# Shaping a nanobody against 7,8-dihydroneopterin aldolase

The target is 7,8-dihydroneopterin aldolase from Actinomycetes, an enzyme of folate biosynthesis. The site combines a helix face, the loop after it, and neighbouring strands with the segment that links them.

Target sequence: MDKIILTGISAVGFHGVHDFERKNGQSFSVDVEIGLDLSKAGKNDELNQTIDYSLVVGMVINILTGPPVNLIEKVAELISEDILKNFMQAKSVSVVIHKPEAPVGAQILDVAVRIERVR

The binder is a 117-residue nanobody, starting from: QVQLQESGGGLVEAGGSLRLSCLGSGLLTRYNAVGWFRQAPGKEREFVASIDRNGLYTNYADSVKGRFTISRDNAKNTVYLQMSSLKPEDTAVYYCAGLGTRRGAVWGQGTQVTVSS

The two are predicted to dock like this:
């Protein structure tokens, strides 16, 4: 299945369960893959035959910078729901959210969650 | 680092209105979003509203939906919070925050809003 791939969409957000996360914020980044048939857009060069990825970036940033939630699983769920709700051409969506500064009590490079949702 | 300056706070009767402004010494469009937060005495700072760089997307805390409106004027380098139907529980110091890509939020000094009953 053809995919639109958006990598490294980043913003400061306040998601987390710890007080310092809610008070200070931290950086999050998101990778999105949207499954759809791109053959018509590729043949015809028509914007309305694909998904405008600048709008997807805006939606992701909006959720990252919005009301804080406890779990990055919830952030990923909100992103996938908005994409499927607002872009009817999307057949599937894969969301990875990265929280590299997550307070896990050890030195690690990253904490991430991947979800996949289909229409 | 951009300095943010809030203004427009004051004393207002319940049911009244105020408009807060957030002005940056550098361009606010360098942030992915600008947010408003508030801190009541003895409470943690809480999210109130946010607006993206282009003004296409806004968010509101449930407690202020329908009463507060966030907006921006990029030509004036200013983000606004229009507050209507104010309640005593809206009394707080209101902070503007720049939400970039790294290193947490950039905060202003705050402006006091006091809603009398």
């Amino acid at each position: 299945m053809d995919k639109i791939i958006l990598t490294g969409i980043s913003a400061v957000g306040f998601h987390g369960v710890h007080d310092f996360e809610r008070k200070n914020g931290q950086s999050f980044s998101v990778d999105v893959e949207i499954g759809l048939d791109l053959s018509k857009a590729g043949k015809n060069d028509e914007l309305n035959q694909t998904i405008d990825y600048s709008l997807v970036v805006g939606m992701v940033i909006n959720i990252l910078t919005g009301p804080p939630v406890n779990l990055i699983e919830k952030v990923a769920e909100l992103i996938s729901e908005d994409i499927l709700k607002n872009f009817m051409q999307a057949k599937s969506v894969s969301v990875v959210i990265h929280k590299p500064e997550a307070p896990v009590g050890a030195q690690i490079l990253d904490v991430a969650v991947r979800i996949e949702r289909v229409r | 680092q951009v300095q943010l300056q809030e203004s427009g706070g004051g004393l207002v009767e319940a049911g009244g209105s105020l408009r807060l402004s957030c002005l940056g010494s550098g361009l606010l469009t360098r942030y992915n979003a600008v947010g408003w937060f508030r801190q009541a005495p003895g409470k943690e700072r809480e999210f109130v509203a946010s607006i993206d760089r282009n003004g296409l997307y806004t968010n509101y805390a449930d407690s202020v939906k329908g009463r507060f409106t966030i907006s921006r004027d990029n030509a004036k380098n200013t983000v606004y919070l229009q507050m209507s139907s104010l309640k005593p529980e809206d009394t707080a110091v209101y902070y503007c925050a720049g939400l970039g890509t790294r290193r947490g939020a950039v905060w202003g000094q705050g402006t006091q809003v006091t809603v009398s009953s």

Numbering is sequential along each chain and follows no antibody scheme. Every structure here, and every gain, loss or tie, is computed rather than measured. Each trial modifies the best design so far, the current lead, and is compared with it.

## Contacts along the helix and strands

When p.Asn59Leu is introduced into the starting design, predicted binding declines sharply. The binder's Asn59, in CDR2, hydrogen-bonds to the side chain and backbone of target Asn62 and rests against Gly66 and Pro67. Leucine is similar in size but cannot make those side-chain bonds, which may be why the variant has no reliable modelled pose. Asn59 stays.

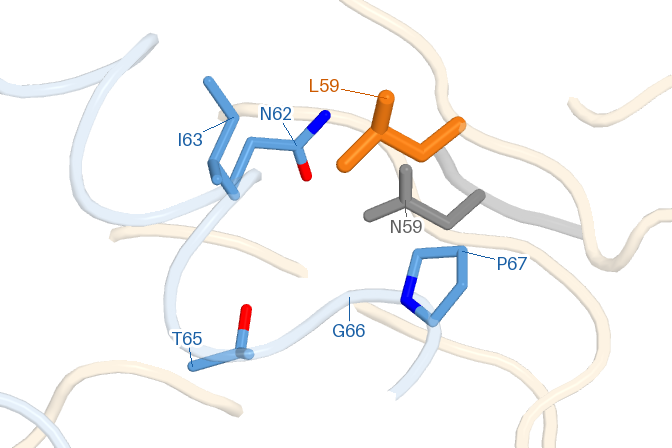
Position 59 in p.Asn59Leu beside target Asn62, Gly66 and Pro67, with the old side chain gray, the new one orange and target residues blue. These views use one predicted model apiece and draw its polar contacts as dashes; the text goes by what most predictions agree on, which may be fewer bonds.

Variant p.Thr101Ala is predicted to enhance affinity and becomes the current lead. Like threonine, alanine at this CDR3 position lies against target Ser10 and hydrogen-bonds through its backbone to Ser27, so the hydroxyl and branch look dispensable. The contacts do not explain the gain, especially as binder Asn59 loses its bond to the target's Asn62 backbone.

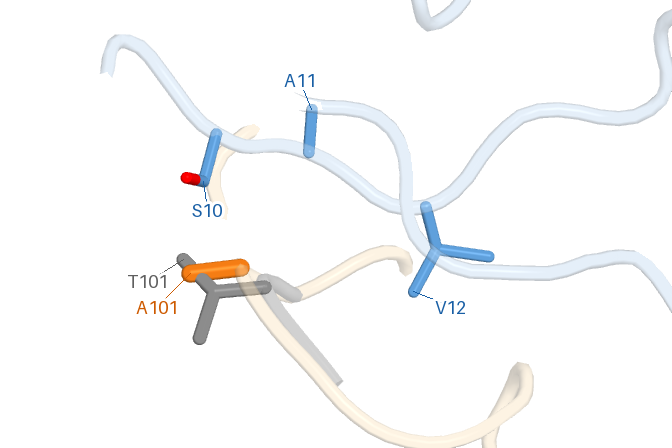
The p.Thr101Ala replacement beside target Ser10, Ala11 and Val12.

If p.Asp52Ile is introduced, binding is expected to improve, and this variant takes over as the current lead. Asp52 in CDR2 has no steady target contact, whereas isoleucine settles against Gly58, Ile61 and Asn62 on the target helix. Glycine leaves an exposed patch of helix that a hydrophobic side chain can cover without the cost of burying a charge, a plausible source of the gain. Binder Tyr57 and Asn59 also pick up bonds to the backbones of target Leu55 and Asn62, respectively, while framework Glu44 loses contact with the like-charged target Asp19.

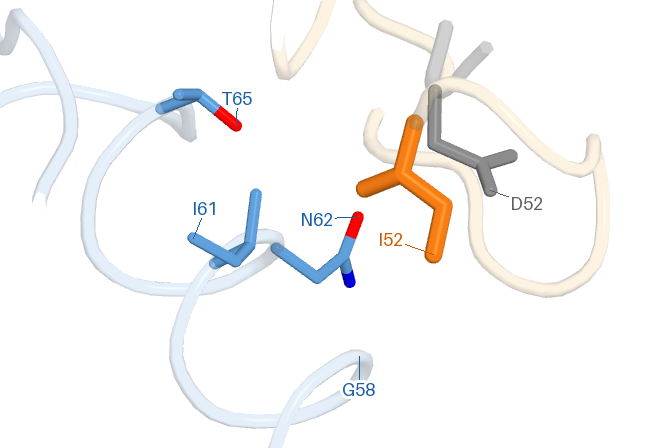
The p.Asp52Ile replacement with target Gly58, Ile61, Asn62 and Thr65.

Predicted binding after p.Asn32Tyr is worse than that of the current lead. Asn32 in CDR1 hydrogen-bonds to the target's Ser10 backbone and touches Ile61. Tyrosine contacts Ser10, Ala11 and Ile61 but drops the bond, and binder Ala101 loses its contact with Ser10. The ring may be crowding CDR3, and it is not kept.

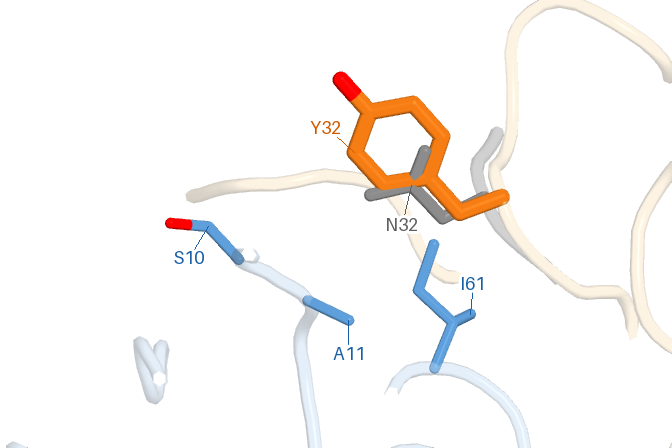
The p.Asn32Tyr replacement near target Ser10, Ala11 and Ile61.

The replacement p.Arg102Thr is predicted to be about neutral for binding. Either side chain at this CDR3 position only grazes target Val12 and Ser27, so the arginine's charge and reach seem to contribute little. The current lead is unchanged.

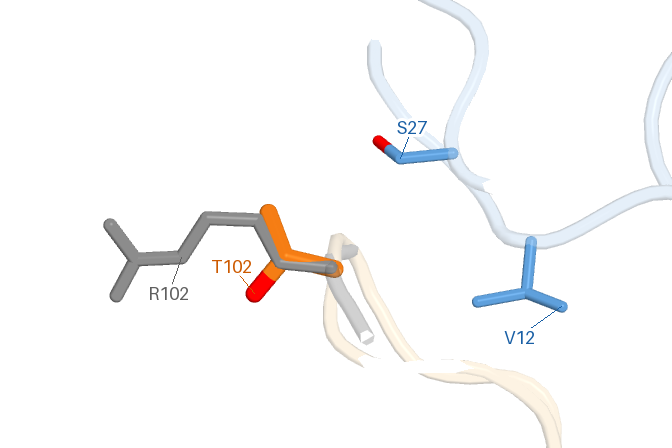
The p.Arg102Thr replacement near target Val12 and Ser27.

If p.Ser50Arg is tested, it should come out behind the current lead. Ser50 in CDR2 hydrogen-bonds to the backbone of target Thr65. Arginine bonds to the backbones and side chains of both Asn62 and Thr65, but framework Phe47 comes away from the target's Gly66, Pro67 and Pro68. The long side chain probably props the surfaces apart, costing more in ring-against-proline packing than the new bonds repay. Ser50 stays.

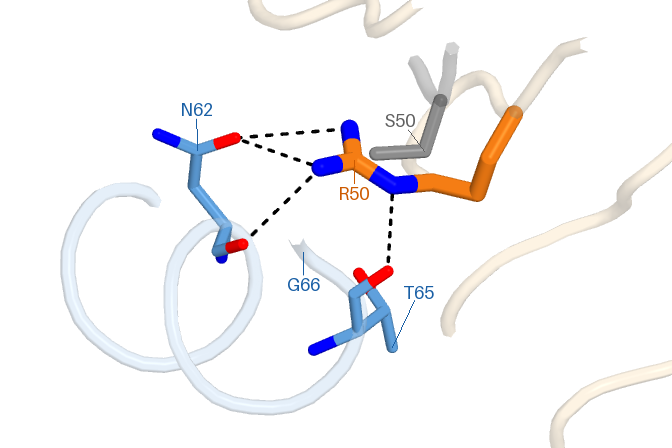
The p.Ser50Arg replacement with target Asn62, Thr65 and Gly66.

## Across the CDR loops

When p.Ile52Arg/p.Leu99Arg/p.Ala101Ser/p.Ala105Ser is introduced, predicted binding falls steeply, and the variant is dropped. No dependable pose emerges. In the current lead, Ile52 covers the target helix, Leu99 sits among target Val12, Phe14 and Thr65, Ala101 meets Ser10 and Ser27, and Ala105 is peripheral. Putting arginines into largely nonpolar contacts is the likeliest problem, though no replacement is isolated.

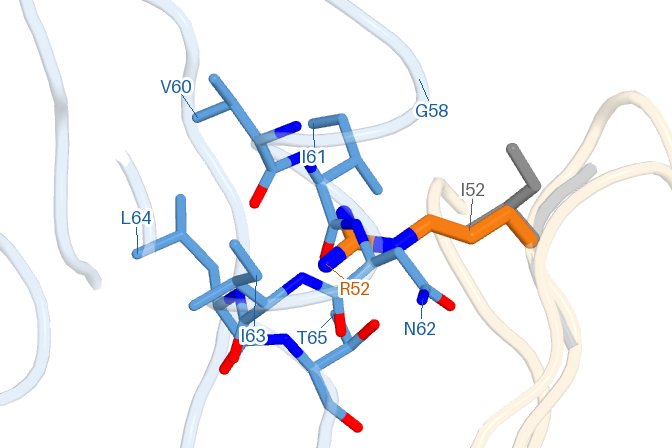
The p.Ile52Arg replacement, with the variant laid onto the earlier design's pose, near target Gly58, Ile61, Asn62 and Thr65.

Variant p.Asn32Gln/p.Tyr57Ile/p.Thr58Ile/p.Ala101Thr is predicted to lower affinity greatly and is set aside. Gln32 retains the bond to the target's Ser10 backbone and adds contact with Ala11, while Ile58, like threonine, only brushes Asn62. Ile57 still meets target Gly58, Met59 and Asn62 but lacks tyrosine's hydroxyl and loses the bond to the Leu55 backbone. Thr101 reverses an earlier gain without changing that position's contacts. These last two replacements are reasonable suspects, but their shares cannot be separated.

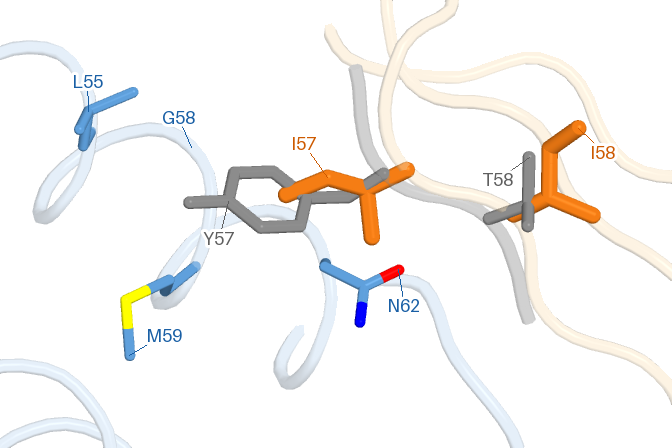
The p.Tyr57Ile/p.Thr58Ile replacements beside target Leu55, Gly58, Met59 and Asn62.

If p.Ala33Val/p.Ile52Ala/p.Tyr57Glu/p.Ala101Gln is introduced, binding is expected to weaken severely, so the current lead stands. The variant cannot be placed with confidence. It trims Ile52 and swaps the Tyr57 ring for a charge, plausibly uncovering the helix around target Gly58. It also enlarges the alanines facing target Thr65 and Ser10, which could contribute.

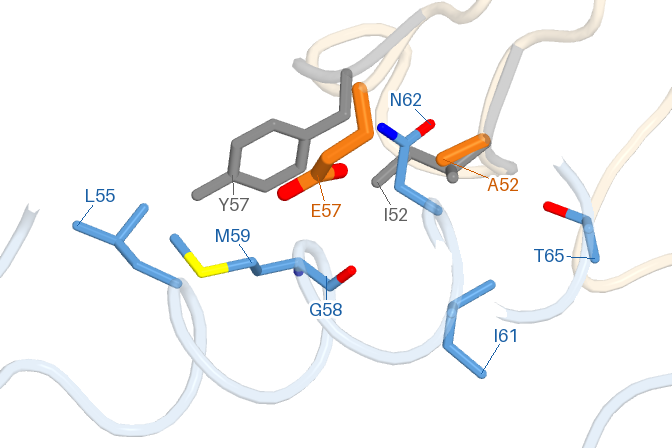
The p.Tyr57Glu/p.Ile52Ala replacements, with the variant laid onto the earlier design's pose, near target Leu55, Gly58, Met59 and Ile61.

Predicted binding after p.Asn32Glu/p.Ala33Ser/p.Arg102Thr/p.Gly104Pro is better than that of the current lead, and the whole set is carried forward. Ser33 keeps alanine's contact with target Thr65 and adds a hydrogen bond to it. Glu32 lies against target Ala11 and Ile61 without the bond to Ser10, so that bond appears not to be essential. Thr102 remains peripheral. Pro104 gives up glycine's faint contacts with target Val12 and Asn24, though it may stiffen CDR3.

Elsewhere, the backbone bond to target Ser27 passes from binder Ala101 to Arg103, Ser50 loses its bond to Thr65, and Asn59 keeps its bond to the Asn62 backbone but not to the side chain. The gain belongs to the combination, since only p.Arg102Thr has a trial of its own, where it is about neutral.

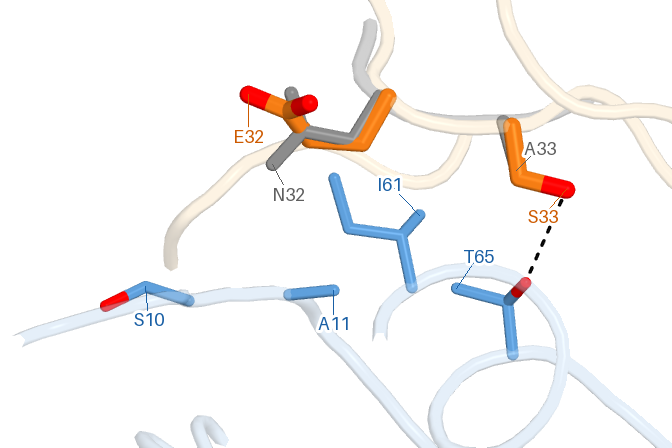
The p.Asn32Glu/p.Ala33Ser replacements with target Ser10, Ala11, Ile61 and Thr65.

## The helix end and the CDR3 edge

The replacement p.Ser50Tyr is likely to be very detrimental to modelled binding and is not adopted. Binder Ser50 now makes only light contact with target Asn62, Thr65 and Gly66, which could be mistaken for room to grow. Yet tyrosine yields no trustworthy pose. Together with the arginine result, this suggests a gap too narrow for a large side chain.

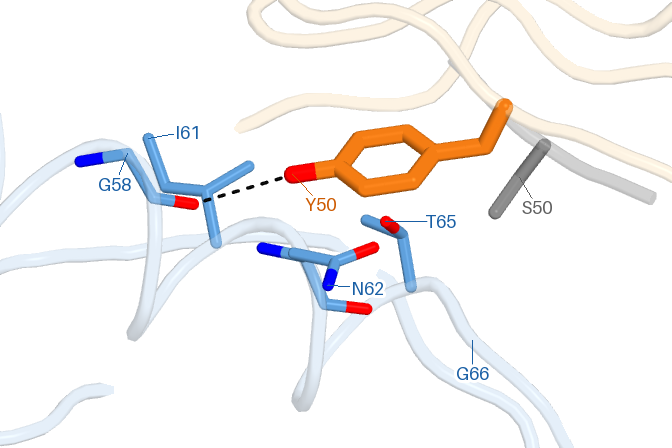
The p.Ser50Tyr replacement near target Asn62, Thr65 and Gly66.

If p.Ser50Tyr/p.Asn59Asp/p.Gly100Leu/p.Arg103Lys is tested, it should finish far behind the current lead, which stays. The model finds no convincing arrangement, but Tyr50 does that alone, so little can be learned about the rest. Asp59 removes the amide donor facing the target's Asn62 backbone. Leu100 adds bulk where glycine pairs backbone to backbone with target Val12, and Lys103 alters a residue that bonds to Ser27 and lies against Glu101.

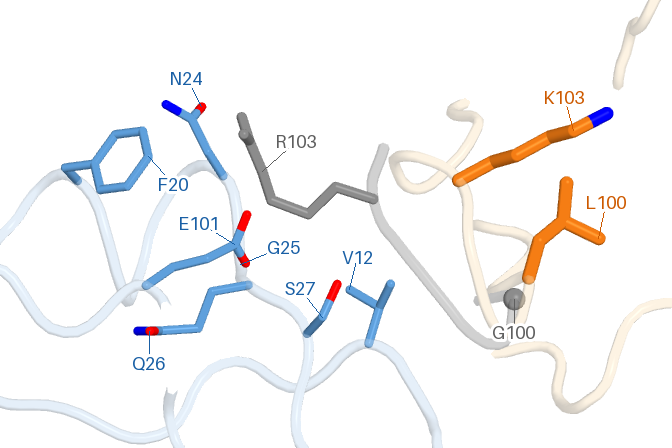
The p.Arg103Lys/p.Gly100Leu replacements, with the variant laid onto the earlier design's pose, near target Val12, Ser27 and Glu101.

When p.Leu99Phe is introduced, predicted binding declines, and leucine is retained. Leu99 in CDR3 bridges target Val12, Phe14 and Thr65. Phenylalanine keeps Val12 and Phe14 but loses Thr65, and binder Asn59 regaining its side-chain bond to target Asn62 does not compensate. A branched aliphatic group seems to fit this junction better than a flat ring.

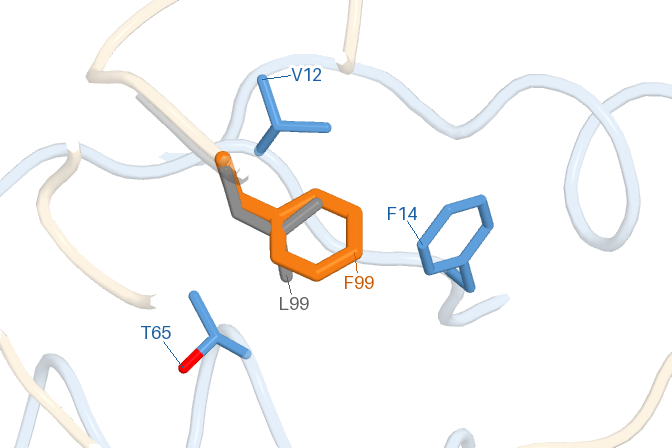
The p.Leu99Phe replacement among target Val12, Phe14 and Thr65.

Variant p.Ser50Ala is predicted to roughly preserve affinity and does not displace the current lead. Alanine still skims target Asn62 and Thr65, though no longer Gly66, and binder Glu32 loses contact with target Ala11. In this background, smallness seems to matter more at position 50 than the hydroxyl does.

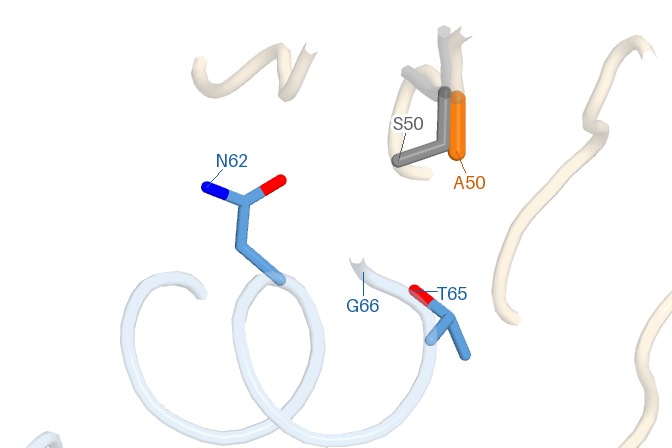
The p.Ser50Ala replacement near target Asn62, Thr65 and Gly66.

If p.Ser33Lys/p.Ser50Val/p.Tyr57Phe/p.Ala101Leu is introduced, binding is expected to weaken greatly, and none of it is kept. No reliable complex is obtained. The set enlarges the small residues facing target Thr65, Asn62 and Ser10, and removes the Tyr57 hydroxyl that can bond to the target's Leu55 backbone. Crowding is plausible but cannot be pinned on one position.

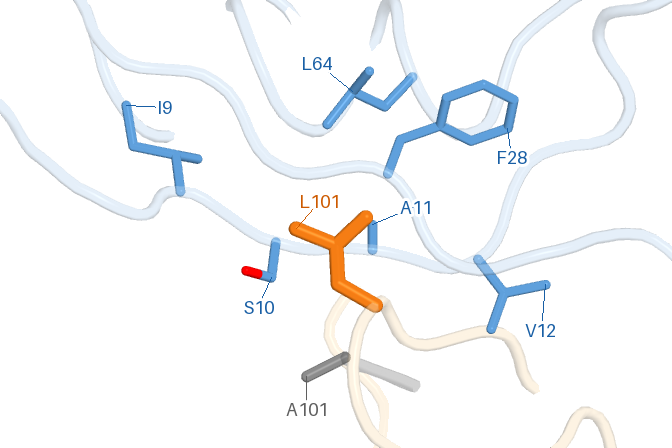
The p.Ala101Leu replacement, with the variant laid onto the earlier design's pose, near target Ser10, Ala11, Val12 and Phe28.

Predicted binding after p.Ser33Arg/p.Gly100Thr/p.Ala101Pro/p.Thr102Tyr is far worse than that of the current lead, which is retained. Here too the pose is uncertain. Arginine replaces the compact partner of target Thr65, while the other replacements remodel CDR3 alongside Ser10, Val12 and Ser27. Losing glycine's flexibility next to a rigid proline could spoil the backbone pairing with target Val12, although this trial cannot establish it.

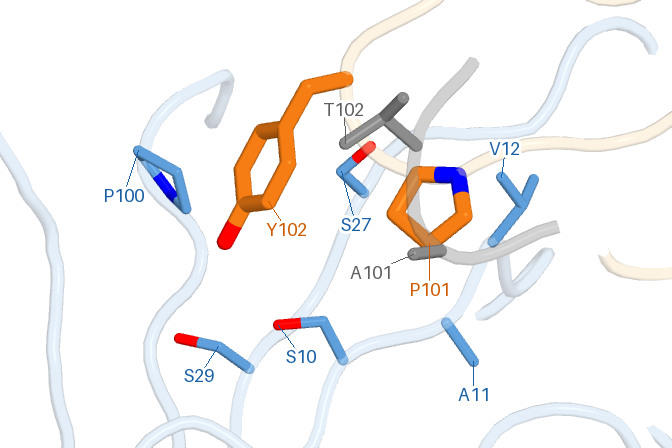
The p.Ala101Pro/p.Thr102Tyr replacements near target Ser10, Val12 and Ser27.

The replacement p.Thr58Val is likely to be neutral for predicted binding, so threonine stays. This CDR2 position hydrogen-bonds to target Asn62 through its backbone, which the similarly shaped valine does too. Binder Glu32 again loses contact with target Ala11 at no evident cost.

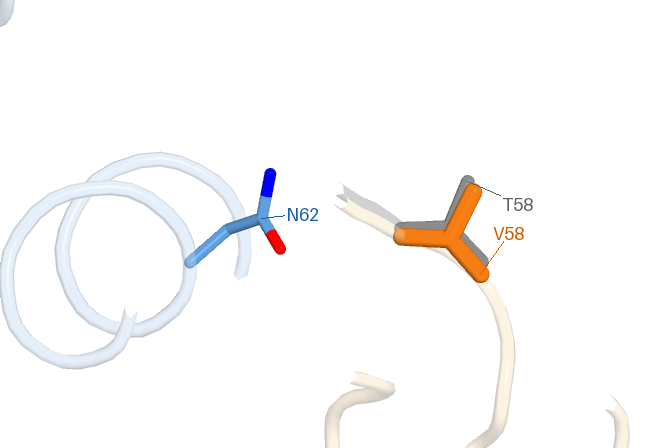
The p.Thr58Val replacement beside target Asn62.

## What this target wants from a binder

The best design overall carries p.Asn32Glu/p.Ala33Ser/p.Asp52Ile/p.Thr101Ala/p.Arg102Thr/p.Gly104Pro. It is predicted to bind far better than the starting design, with a confidently modelled interface.

Final sequence: QVQLQESGGGLVEAGGSLRLSCLGSGLLTRYESVGWFRQAPGKEREFVASIIRNGLYTNYADSVKGRFTISRDNAKNTVYLQMSSLKPEDTAVYYCAGLGATRPAVWGQGTQVTVSS

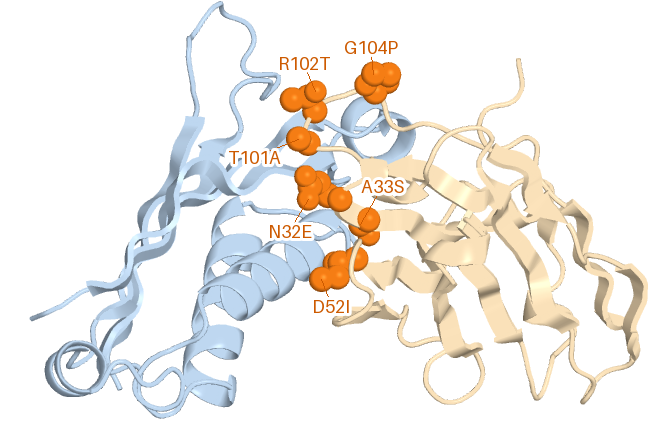
The whole final complex, with the target pale blue, the binder pale orange and side chains that differ from the start as orange spheres.

Along the target helix, the predictions favor hydrophobic cover from binder Ile52 over Gly58 and Ile61, and an amide at position 59 to hydrogen-bond with Asn62. Tyr57 offers both a ring and a bond to the target's Leu55 backbone, though it is only varied in combinations. Position 50 does best small, as serine or alanine, which probably lets framework Phe47 reach the target's prolines. Ser33 and Glu32 are supported as part of a set.

On the strand side, the predictions favor Leu99 between target Val12, Phe14 and Thr65, and alanine at position 101 against Ser10. Binder Gly100 and Arg103 provide backbone bonds to target Val12 and Ser27. The framework participates too, with Phe37 and Trp107 against target Phe14 and Arg45 bonding to the Lys23 backbone, but these are never varied. Positions 58 and 102 tolerate the replacements tried singly.

The predictions argue against bulk at binder position 50, tyrosine at 32, phenylalanine at 99 and leucine at 59, and more tentatively against charges at 52, 57 and 99. They favor a close fit that preserves the nonpolar contacts over extra hydrogen bonds gained at those contacts' expense.